# Reading a nanobody interface on a RapZ C-terminal domain

The surface this nanobody covers is mostly helical, with loops and a little strand at its edges, and it mixes exposed hydrophobic side chains with arginines and acidic residues. It belongs to a RapZ C-terminal domain-containing protein from Streptomycetaceae. All structures and binding effects here are computed, not measured.

Target sequence: MHPIRLISFGYLHLKGGPPPTADRVEDVRDRLRDPAAARDILDLDGLDPRVQRIVLNTPGARELIDNLADYAGLPAGPRRIAIGCAGGRHRASGLTEILARELRDRGHQVEVEHLHVHLPRVLKNSDR

Starting nanobody: QVQLQESGGGLVQAGGSLRLSCAASGSDISRKDVGWYRQAPGKQRELVAAITGVGSTSYANSVKGRFTISRDNAANTVYLQMNSLKPEDTAVYYCNVTEWKGLDISGEYWGQGTQVTVSS

Numbering runs sequentially along each chain, without an antibody scheme. Each candidate is built on and compared with the template, meaning the best design so far.

## 1. D104E

In the binder's CDR3, D104 forms a salt bridge with target R62. Lengthening it to glutamate is expected to help, and this candidate becomes the template.

E104 makes the same salt bridge, while binder S58 loses its contact with target L47. The extra methylene may let the charges meet with less strain, though the contacts alone do not explain the gain.

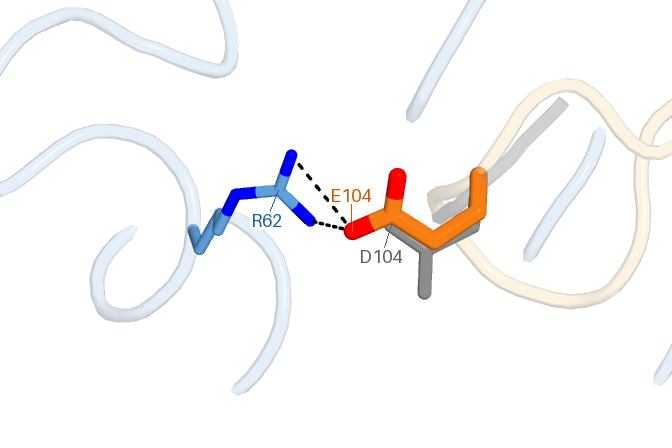
D104E beside target R62, with the old side chain gray, the new one orange and the target blue. Dashes in these pictures mark polar contacts in a single prediction; the text counts only contacts that most of the models share.

## 2. L103G

Binder L103, also in CDR3, rests against target L56 and R62, and its backbone hydrogen-bonds to that arginine. With glycine here, predicted affinity falls sharply, so leucine stays.

No reliable binding pose emerges. Removing the side chain probably uncovers a hydrophobic patch and makes the loop more flexible.

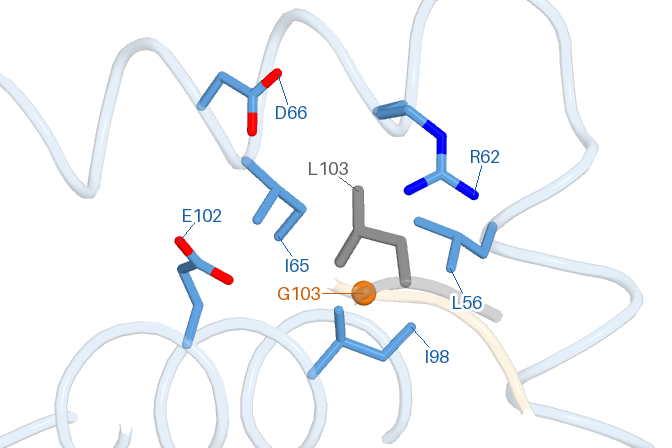
L103G among target L56, R62, I65, D66, I98 and E102.

## 3. S56F

The binder's CDR2 residue S56 touches target L47 and hydrogen-bonds to target E97. The phenylalanine candidate scores far below the template and is dropped.

The nanobody cannot be placed with confidence. A phenyl ring cannot supply the hydrogen bond, and it is likely too bulky for the space serine occupies.

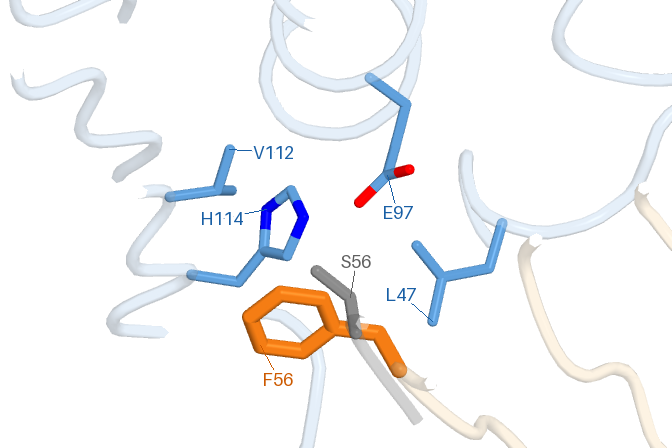
S56F with target L47, E97, V112 and H114.

## 4. I105Q

I105 in the binder's CDR3 lies against target R53. Glutamine leaves predicted affinity about the same, and the template keeps isoleucine.

Q105 holds that contact and adds a hydrogen bond to the arginine. Binder W100 now reaches target R53 too, while binder D33 loses touch with target P49. The new hydrogen bond may only repay the cost of taking both groups out of water.

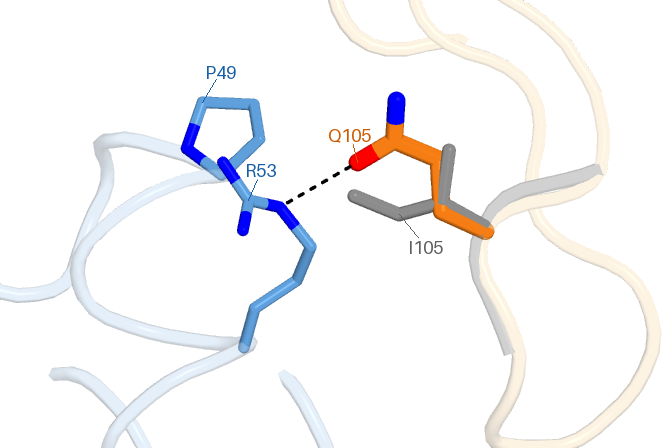
I105Q near target P49 and R53.

## 5. W100Y + G102N

Both substitutions are in CDR3, where W100 nestles among target P49, Q52, L56 and R101, and G102 only grazes target R101 and E102. Together they are expected to hurt badly, and neither is kept.

The candidate has no dependable pose. Tyrosine may cover too little of the tryptophan's site, or asparagine may disturb a turn that needs glycine. The pair cannot separate these possibilities.

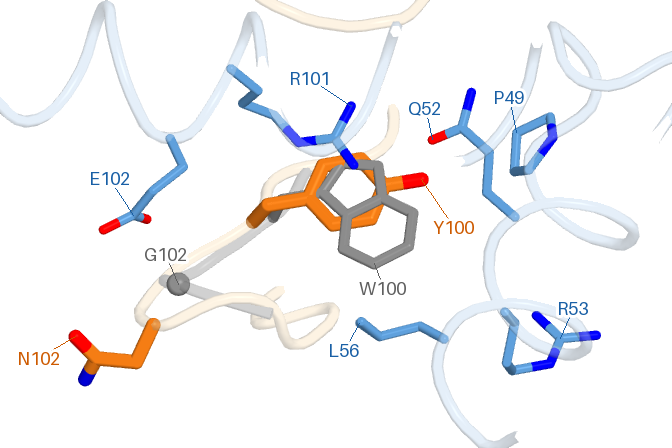
W100Y + G102N with target P49, Q52, R53, L56, R101 and E102.

## 6. W100D

Here binder W100 changes alone, putting aspartate where the indole meets target P49, Q52, L56 and R101. Predicted affinity falls steeply, and tryptophan remains.

Again, no convincing complex forms. Although the target has arginines nearby, a small carboxylate probably cannot replace the broad, largely nonpolar face of the ring.

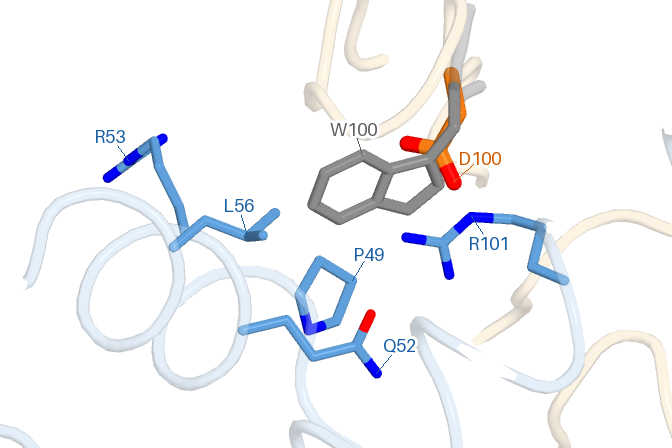
W100D laid onto the earlier design's pose, with target P49, Q52, R53, L56 and R101.

## 7. D33K + S58M

In CDR1, binder D33 touches target P49 and forms a salt bridge with target R101. In CDR2, S58 hydrogen-bonds to target D45. This pair scores far below the template and is discarded.

The binding pose is too uncertain to read. Lysine could be repelled by the arginine, and methionine lacks serine's hydroxyl, so either or both may be responsible.

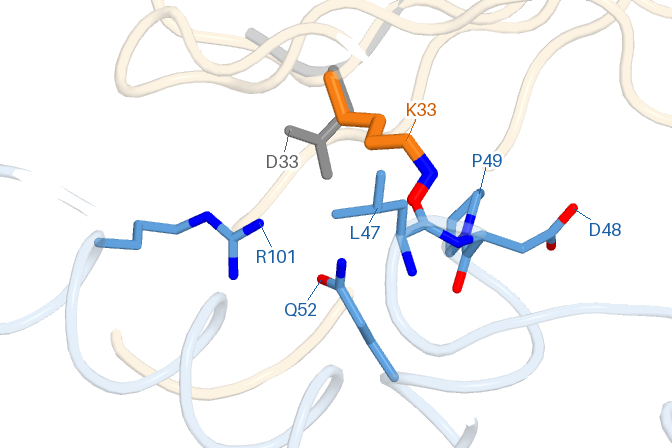
D33K with target L47, D48, P49, Q52 and R101.

## 8. V54G + L103M

Binder V54 in CDR2 sits against target A100 and R104, while binder L103 contacts target L56 and R62. The candidate scores about level with the template, which stays as it is.

M103 keeps leucine's contacts, including the backbone hydrogen bond, and extends to target I65 and I98. G54 merely brushes target R104, which loses its hydrogen bond to the binder's G53 backbone and is no longer close to binder R31. Binder S58 regains target L47, and binder D33 slips off target P49. A gain in CDR3 may offset a loss in CDR2, but neither substitution is tested alone.

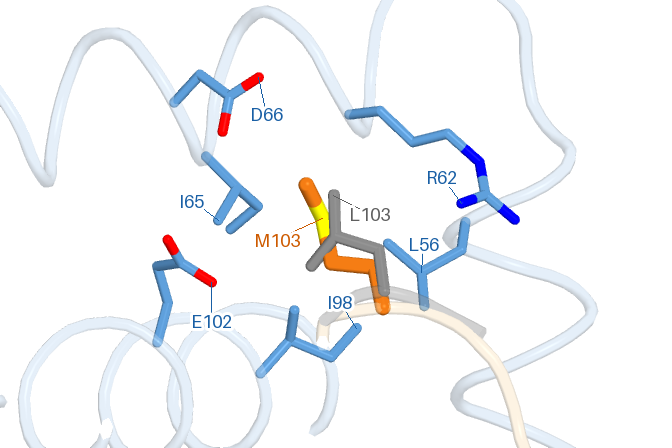
L103M among target L56, R62, I65, D66, I98 and E102.

## 9. G102P

Binder G102 makes only glancing contact with target R101 and E102. Proline at this position is expected to hurt a great deal, so glycine is retained.

P102 has no consistent partner on the target. Binder S58 picks up target L47, but the salt bridge from binder E104 to target R62 disappears. Proline's restricted backbone probably reshapes CDR3, which would explain how a residue with so little contact can matter.

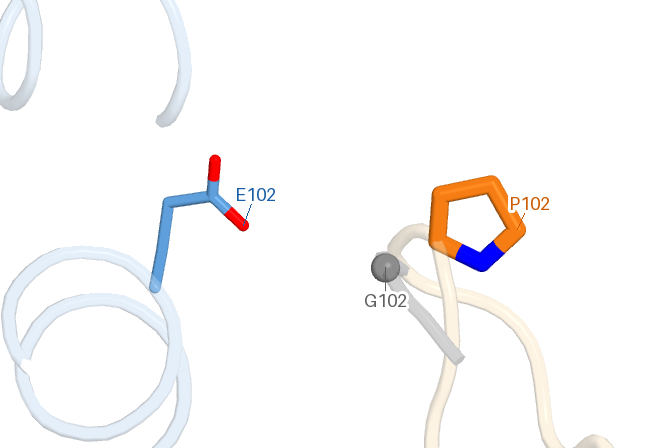
G102P beside target E102.

## 10. L103Y

Tyrosine now replaces the binder leucine that leans on target L56 and R62 and hydrogen-bonds to the latter through its backbone. Predicted affinity rises, and the substitution joins the template.

Y103 spreads across target L56, R62, I65, D66 and I98, and hydrogen-bonds to D66. The backbone hydrogen bond is gone, as is binder D33's contact with target P49. The ring likely fills this site more fully while offering a polar tip to the aspartate, a reading consistent with the large loss for glycine.

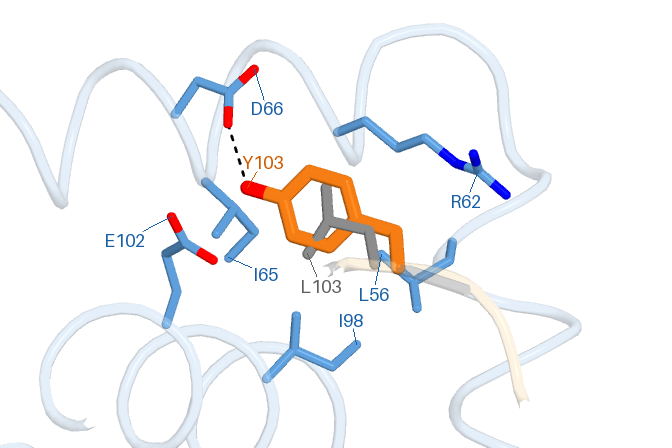
L103Y among target L56, R62, I65, D66, I98 and E102.

## 11. T57I

T57 in the binder's CDR2 skims target L47 and H118. Isoleucine makes no real difference to predicted affinity and is not carried forward.

I57 is just as loosely engaged with the same residues. The added hydrophobic surface seems to have little to bury itself against.

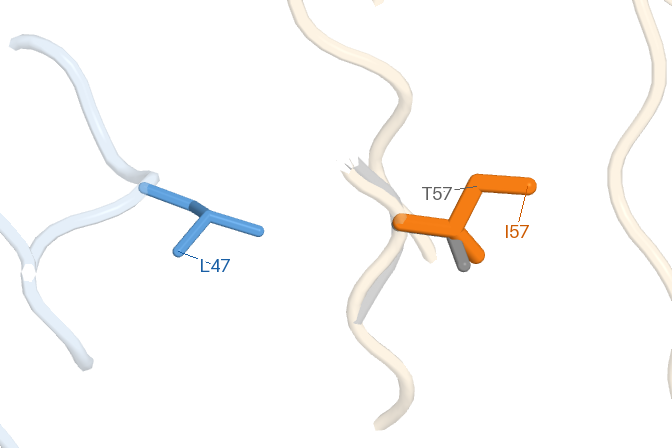
T57I near target L47.

## 12. S56R + E104Y

Binder S56 contacts target L47 and hydrogen-bonds to target E97, while binder E104 pairs with target R62. When both change, predicted affinity falls far below that of the template, which stands.

No trustworthy pose is found. Arginine might seem a good partner for target E97, but like phenylalanine it may simply not fit. Tyrosine also removes the charge needed for the salt bridge, so the blame cannot be assigned to just one.

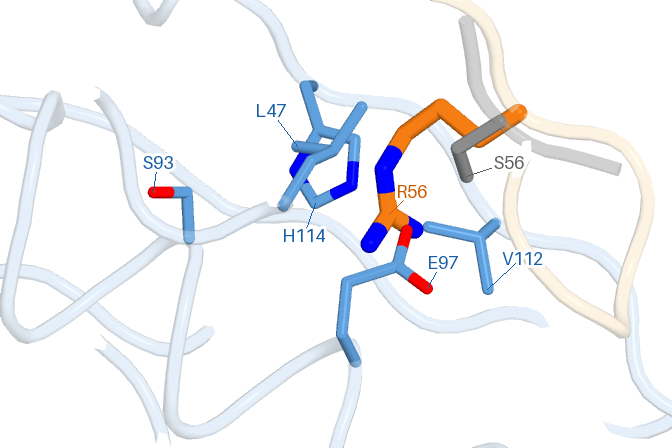
S56R laid onto the earlier design's pose, with target L47, S93, E97, V112 and H114.

## 13. R31G

In CDR1, binder R31 sits close to another positive charge, target R104. The glycine candidate scores below the template, so arginine stays.

G31 hardly reaches that target arginine, and the binder's framework L47 gains a contact with target D48. These contacts do not explain the loss. Perhaps glycine loosens CDR1 enough to outweigh any relief from repulsion.

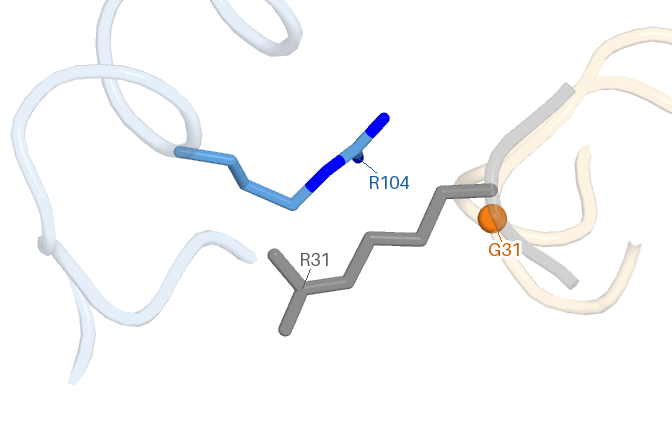
R31G beside target R104.

## 14. K32S + D33Y

Of these CDR1 neighbors, K32 has no persistent target contact and D33 forms the salt bridge with target R101. The combination is expected to help, and both substitutions enter the template.

S32 also stays clear of the target. Y33 gives up the salt bridge and lies across target L47, D48 and P49, while binder T57 gains a backbone hydrogen bond to target H118. Aromatic packing is a plausible source of the gain, but a contribution from K32S cannot be excluded.

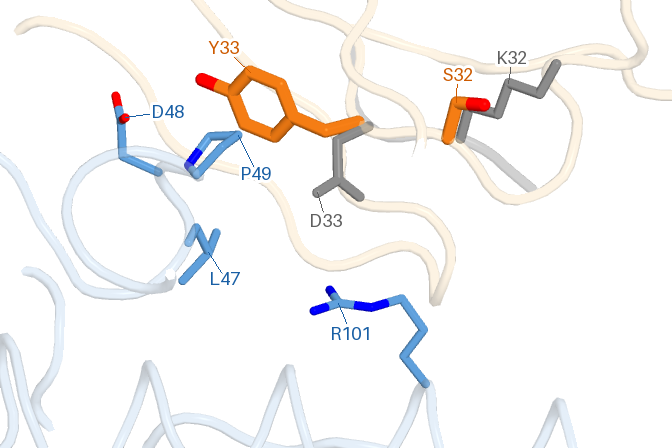
K32S + D33Y with target L47, D48, P49 and R101.

## 15. Y33K

Lysine replaces the binder tyrosine that covers target L47, D48 and P49. Predicted affinity falls by a wide margin, and the template is unchanged.

K33 touches only target P49, and the hydrogen bond from binder framework Y37 to target R50 is lost. Reduced packing and a positive charge near target R101 probably both count against it. That would also fit the earlier candidate with lysine here.

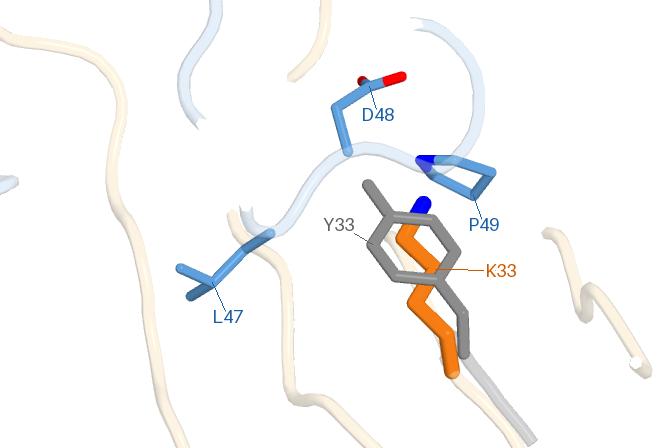
Y33K with target L47, D48 and P49.

## The final design and what the target favors

Candidate 14 is the best overall. It carries K32S + D33Y + L103Y + D104E, scores far above the starting nanobody, and has a confidently predicted interface.

Final nanobody: QVQLQESGGGLVQAGGSLRLSCAASGSDISRSYVGWYRQAPGKQRELVAAITGVGSTSYANSVKGRFTISRDNAANTVYLQMNSLKPEDTAVYYCNVTEWKGYEISGEYWGQGTQVTVSS

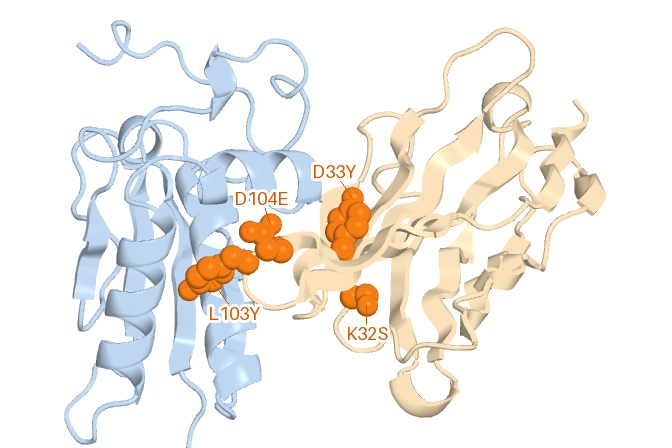
The final complex, with the target pale blue, the binder pale orange and side chains that differ from the start as orange spheres.

The predictions favor aromatic side chains on the target's hydrophobic patches. Binder W100 covers target P49, Q52, L56 and R101, and binder Y103 spans target L56, I65 and I98 while hydrogen-bonding to target D66. Binder Y33, introduced together with S32, covers target L47 through P49.

Around these, they favor glutamate at binder position 104 for target R62, and a small hydroxyl side chain at 56 for target E97 and H114. Binder Y37, T52, G53, T57 and S58 supply further hydrogen bonds, though their individual worth is untested. Glutamine at binder position 105 and isoleucine at 57 are tolerated without benefit.

The predictions argue against stripping the large side chains from binder positions 100 and 103, and against bulk at 56, lysine at 33, proline at 102 and glycine at 31.